# Antibody Fv designs against a Microvirga DUF6894 protein

The target is a DUF6894 domain-containing protein from Microvirga.

Target sequence: MRCYFHLVNSHEEILDDQGIEVSDLEDAKAQALVAIEDLREEAIEVGASWHGWRLDIVGPSGRVLLSIPLDPTVH

Starting Fv, numbered sequentially along each chain: VH: QVQLVQSGAEVKKPGASVKVSCKASGYPFTYYYIHWVRQAPGQGLEWMGYIDPGNGETKYNEKFKGKATMTSDTSASTAYMELSSLRSDDTAVYYCARTSPRPFSLRPYWGQGTTVTVSS VL: DIVMTQSPSTLSASVGDRVTITCKASQSISNKLAWYQQKPGKAPKLLISDASLLQSGVPSRFSGSGSGTEFTLTISSLQPDDFATYFCQQLIGRLMTFGQGTKLEIK

Predicted complex (target, then binder):
């Protein structure tokens, strides 16, 4: 199944128009967690923050299957 | 720390083959692409293709189909690129580079390069 | 696939000059463009990511701008160490796509 990984916050979206072929939702979540770690490491390097951002895992139908916050300390 | 360490320089004769290695460390190897990029003397960077170590899938630049073979060994966190039927115009520096298949963290990390010299 | 076109191919300039190098993408890549410096015999060195994010240890005379399809690298006051080849590379596709390079030479 092909899943898309969108970055969203309350004001904007950064859309994944290519997606990744994954075996199931568990695999999609593993891919997303790796992506989140990369995004956090890059932000730290340049002194930026992903506060208020989420990563949405979107299926072929356009439905959001899972939404994961980029900053795990957000309330 | 993400690190890609390539095998040492090679000197080969025309018609031989060469296999360049790229050992990765500091990240989950099967979650990222390994690309191969060549740079002939005085030339720009030329993308040769990539391998996905997670499933063995490869994509080649048409120019290098039949010339280059890309493989990986997940237990050794190492990617390989083999060049066959070497000619003098295969003389170049060959780089490996890591990229993410996910859209937002595409920052490549580069190996140090491997010089391959083909001379008679 | 995305094609990256750099201009100029060669640029002659003097120490202290302000120079600008342009990169065009064949389709929108948002802000997902990197700039590299390369000196002979060395791997490309990342200068700028995400069009404008200066990498750690890169002098502030380097800056990047642009979004969508057109991007610029600017060096505000050239130093002797800046004479090198500069490449752009798109960061949004799954393929590594390079501009053909701009050789910055001393005048």
């Amino acid at each position: 199944m092909r899943c898309y990984f969108h970055l969203v916050n309350s004001h904007e979206e950064i859309l994944d128009d290519q997606g990744i072929e994954v075996s199931d939702l568990e695999d999609a979540k593993a891919q997303a967690l790796v992506a989140i770690e990369d995004l956090r490491e890059e932000a730290i390097e340049v002194g930026a923050s992903w506060h208020g951002w989420r990563l949405d895992i979107v299926g072929p139908s356009g439905r959001v299957l899972l939404s994961i916050p980029l900053d795990p300390t957000v309330h | 720390q993400v690190q890609l360490v390539q095998s040492g320089a090679e000197v080969k004769k025309p018609g031989a083959s060469v296999k360049v290695s790229c050992k990765a460390s500091g990240y989950p190897f099967t979650y990222y692409y390994i690309h191969w990029v060549r740079q002939a003397p005085g030339q720009g960077l030329e993308w040769m293709g990539y391998i996905d170590p997670g499933n063995g899938e490869t994509k080649y630049n048409e120019k290098f189909k039949g010339k280059a073979t890309m493989t990986s060994d997940t237990s050794a966190s190492t990617a390989y690129m083999e060049l066959s039927s070497l000619r003098s115009d295969d003389t170049a520096v060959y780089y490996c580079a890591r990229t993410s298949p996910r859209p937002f963290s595409l920052r490549p990390y580069w190996g140090q390069g491997t010089t391959v010299t083909v001379s008679s | 696939d995305i094609v990256m076109t750099q201009s100029p191919s060669t640029l002659s300039a003097s120490v202290g000059d302000r120079v600008t190098i342009t990169c065009k993408a064949s389709q929108s890549i948002s802000n997902k463009l990197a700039w590299y410096q390369q000196k002979p015999g060395k791997a490309p060195k990342l200068l700028i990511s995400d069009a404008s994010l200066l990498q750690s240890g890169v002098p502030s005379r380097f800056s990047g701008s642009g979004s969508g399809t057109e991007f610029t690298l600017t060096i505000s006051s050239l130093q002797p160490d800046d004479f090198a080849t500069y490449f752009c590379q798109q960061l949004i596709g799954r393929l590594m796509t390079f501009g053909q390079g701009t050789k910055l030479e001393i005048k």

All structures and effects on binding are computed predictions, not measurements.

## 1. Light L53->I and light R94->E

Light L53 rests on target V46, while light R94 hydrogen-bonds to the target's G19 backbone near R2. The design scores below the starting Fv, which remains the template. No reliable pose emerges, so contacts cannot explain the drop.

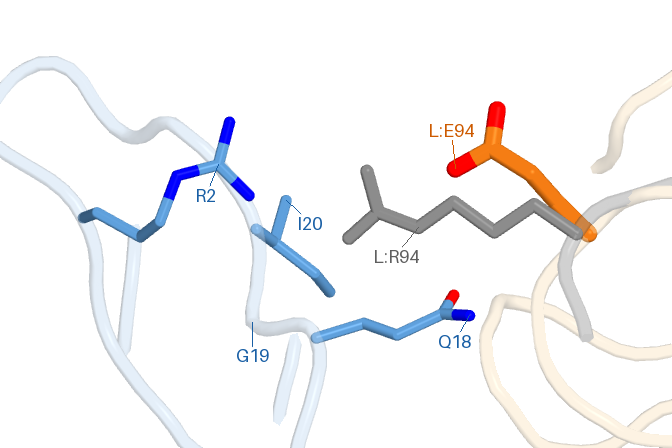
Light R94->E overlaid on the template's pose near target R2 and G19, with the old side chain gray, the new one orange and target residues blue. In every panel, a dashed line is a polar contact in that particular model; the discussion ignores those that don't recur across predictions.

## 2. Heavy S105->L and light Q55->Y

Heavy S105 grazes target D38, L39 and E42, and light Q55 brushes target E45. This design is predicted to bind more tightly and becomes the template. The tyrosine hydrogen-bonds to target E42 and lies against E42, E45 and V46, while the leucine only skims E42. Covering this helix probably helps, though neither mutation is tested alone.

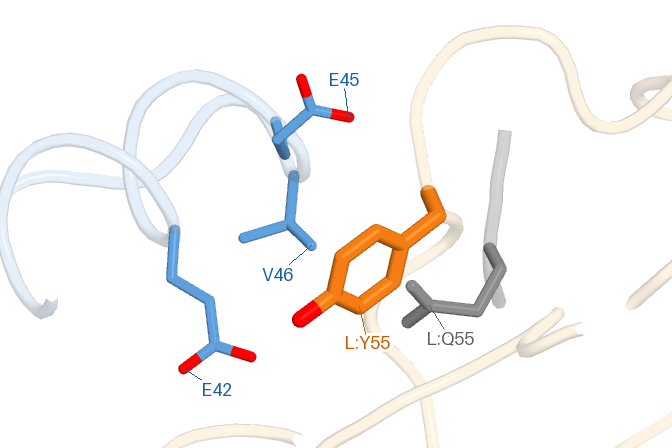
Light Q55->Y beside target E42, E45 and V46.

## 3. Heavy P103->N and light Y55->N

Heavy P103 touches target D16, and light Y55 covers target E42, E45 and V46. The pair badly underperforms the template in silico. Its placement is uncertain, but losing both proline's rigidity and an aromatic surface could be costly.

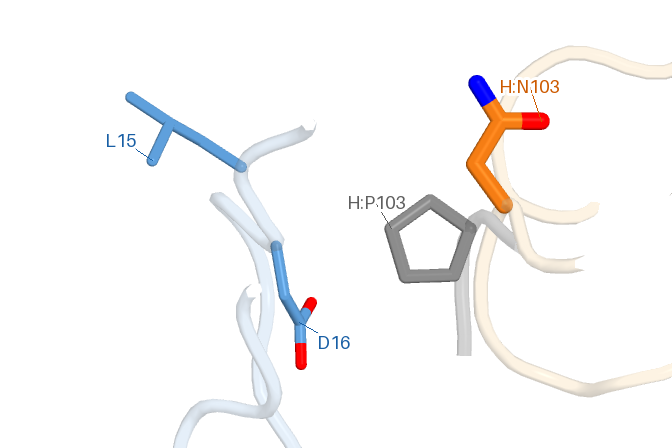
Heavy P103->N overlaid on the template's pose near target L15 and D16.

## 4. Heavy P103->L and heavy L106->I

In CDR-H3, P103 meets target D16 and L106 meets target D38 and L39. A weaker binder is expected. The new leucine reaches target F5 and I20, but the isoleucine keeps only L39, and light R94 loses its hydrogen bond. These losses may outweigh the added packing.

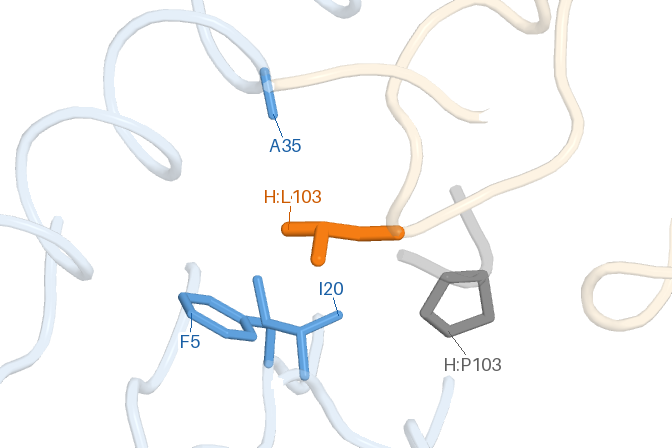
Heavy P103->L near target F5, I20 and A35, with the template overlaid on the new pose.

## 5. Heavy F104->Y

Heavy F104 sits among the target's hydrophobic F5, L7, L39 and L55. With tyrosine, the design scores far above the template and replaces it. The ring contacts target F5, L7, I14 and L39 and gains a hydrogen bond to the F5 backbone. Its hydroxyl likely satisfies a polar group within an otherwise greasy pocket.

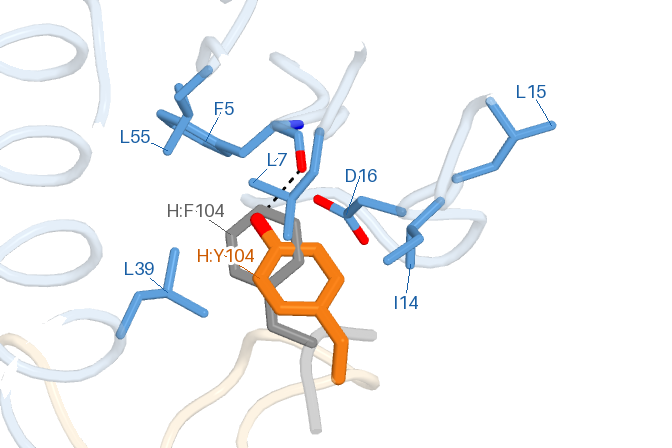
Heavy F104->Y among target F5, L7, I14 and L39.

## 6. Heavy Y31->F

In CDR-H1, Y31 lies along target A30, Q31 and V34. Predicted binding is essentially unchanged, and the template stays. Phenylalanine makes the same contacts, suggesting that this hydroxyl is dispensable.

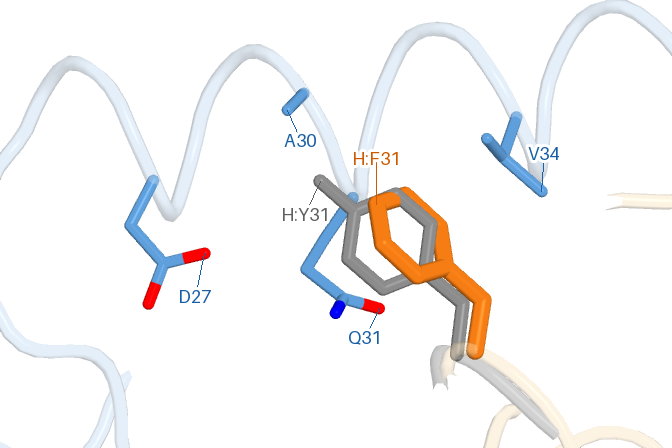
Heavy Y31->F against target A30, Q31 and V34.

## 7. Heavy Y104->H

Heavy Y104 bonds to the target's F5 backbone and touches F5, L7, I14 and L39. The histidine design is predicted to bind much more weakly. It keeps the hydrogen bond and contacts target L7, I14 and D16, but gives up packing with F5 and L39. The bond apparently cannot compensate for a smaller, more polar ring.

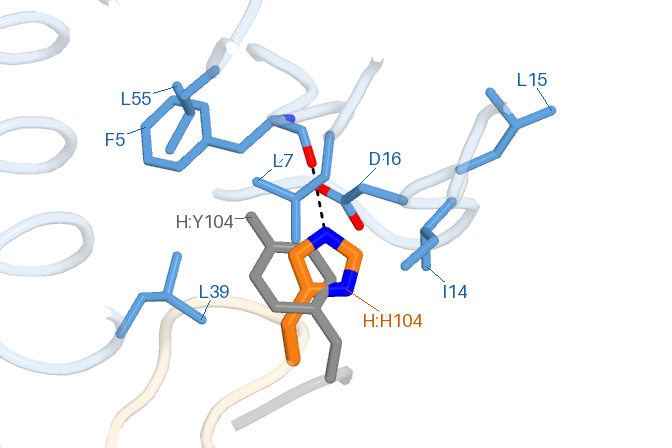
Heavy Y104->H among target F5, L7, I14 and D16.

## 8. Heavy Y32->K

Heavy Y32 leans on target V34 and D38, hydrogen-bonding to the latter. The design scores about level with the template and is not adopted. Lysine forms a salt bridge with target D38, which may offset the lost ring contacts.

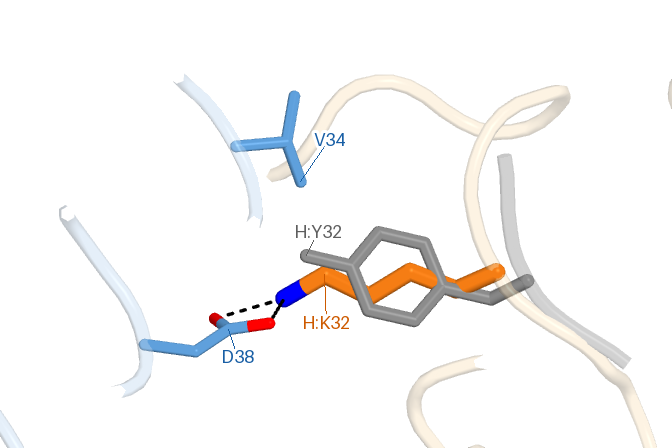
Heavy Y32->K beside target V34 and D38.

## 9. Heavy P103->M and heavy R107->K

Heavy P103 contacts target D16, while heavy R107 just reaches target E42 and E45. Together the mutations score far below the template. Methionine retains target D16 and lysine pairs with E45, but heavy P101 and L105 lose packing. A disturbed CDR-H3 shape is plausible, with either mutation possibly responsible.

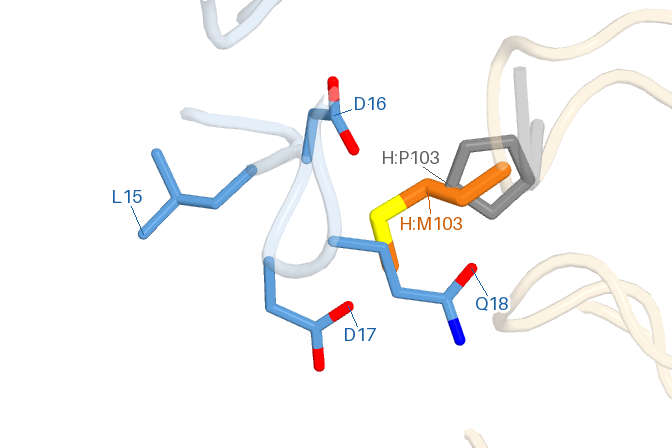
Heavy P103->M near target L15, D16, D17 and Q18.

## 10. Heavy P103->M and heavy Y104->D

The proline rests on target D16, and the tyrosine fills the pocket around target F5. This design is expected to be a far weaker binder. The pose shifts, methionine moves to target A35, and aspartate finds no lasting contact. A short, charged side chain probably suits the hydrophobic pocket poorly, though the proline's loss may contribute.

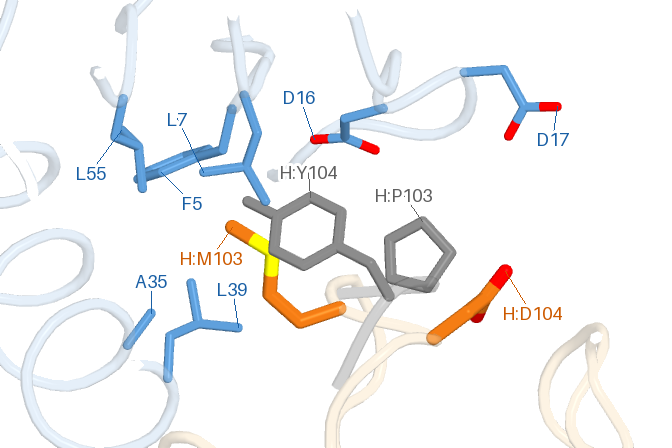
Heavy Y104->D and P103->M with target F5, D16, A35 and L39.

## 11. Heavy R102->L and heavy L105->S

Heavy R102 touches target F5 and hydrogen-bonds to Q31, while heavy L105 now spans target A35, D38, L39 and E42. The design underperforms in silico. Heavy L102 meets target F5 and A35, and the serine keeps only L39. Reduced helix coverage or the missing hydrogen bond could be the cause.

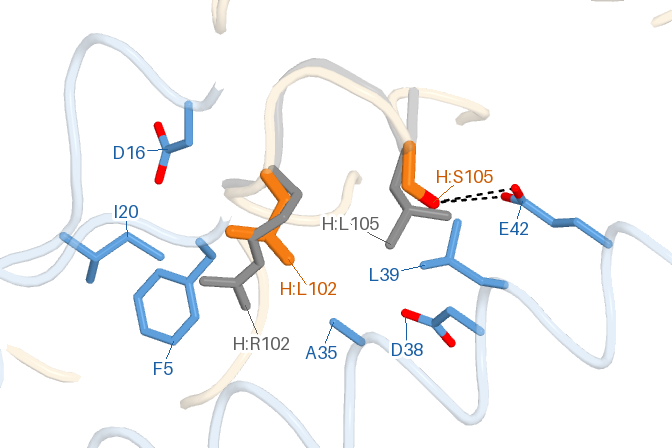
Heavy R102->L and L105->S with target F5, A35, D38 and L39.

## 12. Heavy D52->N and heavy R102->L

Heavy D52, in CDR-H2, has no stable target contact, and heavy R102 engages target F5 and Q31. The pair outperforms the template in silico and is carried forward. In a shifted pose, leucine sits on target A35 and L39, and asparagine grazes I20. Heavy Y50 and N55 hydrogen-bond to target Q18 and the E21 backbone respectively, and heavy E57 forms a salt bridge with target R2.

These gains may outweigh heavy Y104 losing its bond to target F5. The result also casts suspicion on heavy L105->S in design 11, without isolating it.

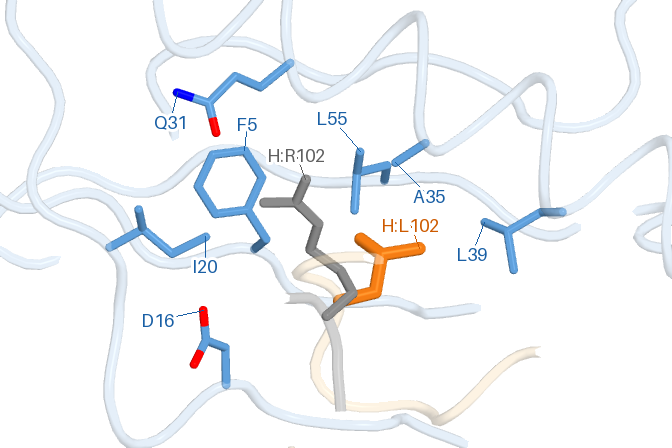
Heavy R102->L among target F5, Q31, A35 and L39.

## 13. Light K32->H

In CDR-L1, K32 makes glancing contact with target E12 and I14. Binding is expected to be similar, so the template stands. Histidine hydrogen-bonds to target E12, perhaps merely replacing lysine's loose electrostatic attraction.

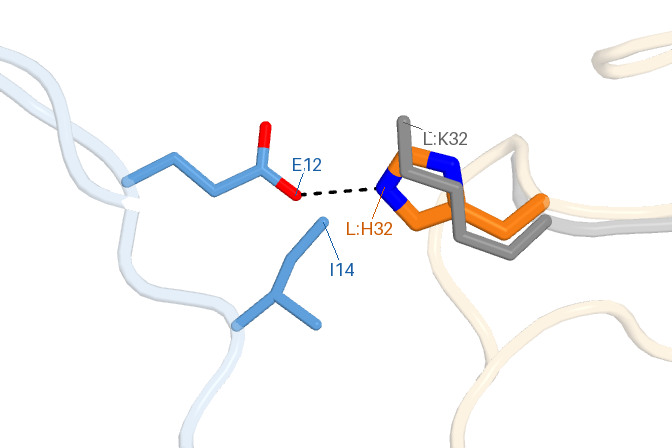
Light K32->H beside target E12 and I14.

## 14. Heavy Y31->D and light L54->Y

Heavy Y31 covers target A30, Q31 and V34, while light L54 skims target E45 and V46. Much weaker binding is predicted. Both new side chains hardly reach the target, and the pose moves, breaking the CDR-H2 polar contacts. Losing the heavy Y31 ring is a plausible but unisolated cause.

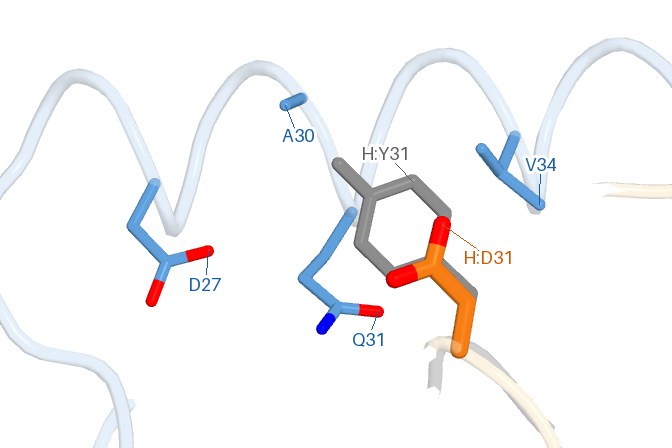
Heavy Y31->D near target D27, A30, Q31 and V34.

## 15. Light Y55->R

Light Y55 hydrogen-bonds to target E42 and lies across E42, E45 and V46. The arginine design scores below the template. Salt bridges form with both glutamates, but the ring's packing is gone, suggesting that this acidic patch rewards surface fit over charge pairing.

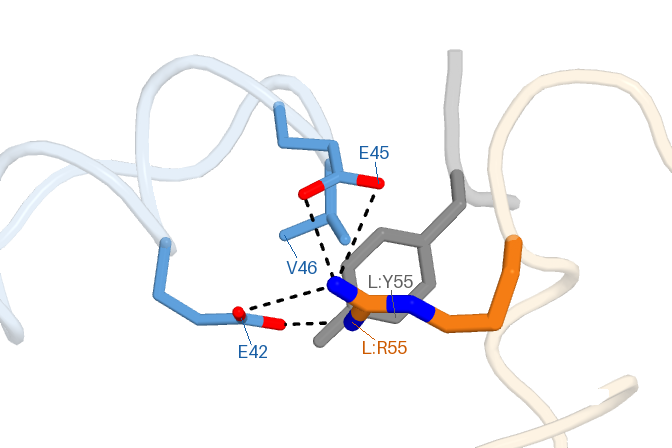
Light Y55->R beside target E42, E45 and V46.

## 16. Heavy Y31->K and heavy Y104->W

Heavy Y31 rests on target A30, Q31 and V34, and heavy Y104 now touches target I14, L39 and W50. In silico, the design underperforms by a wide margin. Lysine pairs with target D27, and tryptophan makes extensive pocket contacts, including the F5 backbone bond. However, the pose shifts and the CDR-H2 polar contacts disappear, which may cost more than the local gains return.

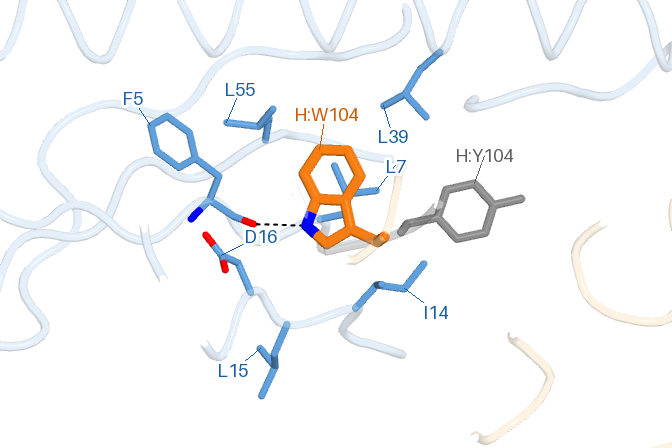
Heavy Y104->W among target F5, L7, I14 and L39.

## 17. Heavy N55->I and heavy L106->H

Heavy N55 bonds to the target's E21 backbone, and heavy L106 contacts target D38, L39 and E42. The design scores on a par with the template, which is retained. Isoleucine lies against target E21, while histidine keeps D38 and L39 and hydrogen-bonds to E42. Heavy Y50 loses its bond to target Q18, so gains and losses may cancel.

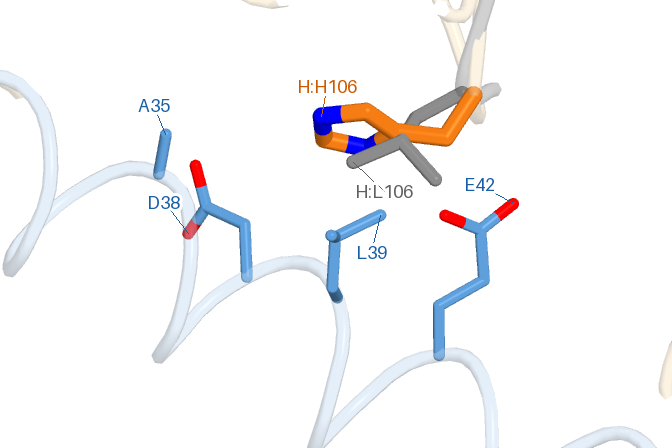
Heavy L106->H beside target D38, L39 and E42.

## What the predictions favor

Design 12 is the best overall and scores far above the start, with a confidently modelled interface. It carries heavy D52->N, R102->L, F104->Y and S105->L, plus light Q55->Y.

Final sequence: VH: QVQLVQSGAEVKKPGASVKVSCKASGYPFTYYYIHWVRQAPGQGLEWMGYINPGNGETKYNEKFKGKATMTSDTSASTAYMELSSLRSDDTAVYYCARTSPLPYLLRPYWGQGTTVTVSS VL: DIVMTQSPSTLSASVGDRVTITCKASQSISNKLAWYQQKPGKAPKLLISDASLLYSGVPSRFSGSGSGTEFTLTISSLQPDDFATYFCQQLIGRLMTFGQGTKLEIK

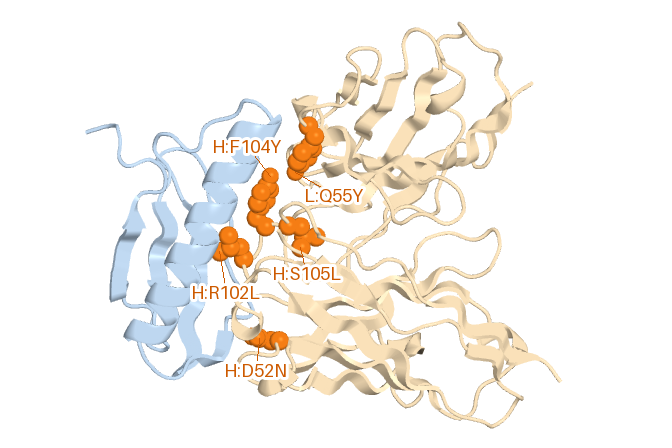
The final complex, with the target pale blue, the binder pale orange and side chains that differ from the start as orange spheres.

The predictions favor a largely hydrophobic CDR-H3, with leucines at heavy 102, 105 and 106 along the target helix bearing A35 and L39. Tyrosine at heavy 104 has the clearest support, scoring far above phenylalanine and histidine, although its backbone hydrogen bond depends on the pose. Heavy P103 is worth keeping: every design replacing it scores lower, though each carries a second mutation.

Around this core, the models prefer tyrosine at light 55 over target E42, E45 and V46, and an aromatic ring at heavy 31. Heavy 32 can meet target D38 with tyrosine or lysine. Polar heavy Y50, N55 and E57 engage target Q18, E21 and R2, with some room for substitution.

The predictions argue against smaller polar residues at heavy 104, trading the rings at heavy 31 or light 55 for charges, and adding local contacts at the expense of the whole CDR-H2 network.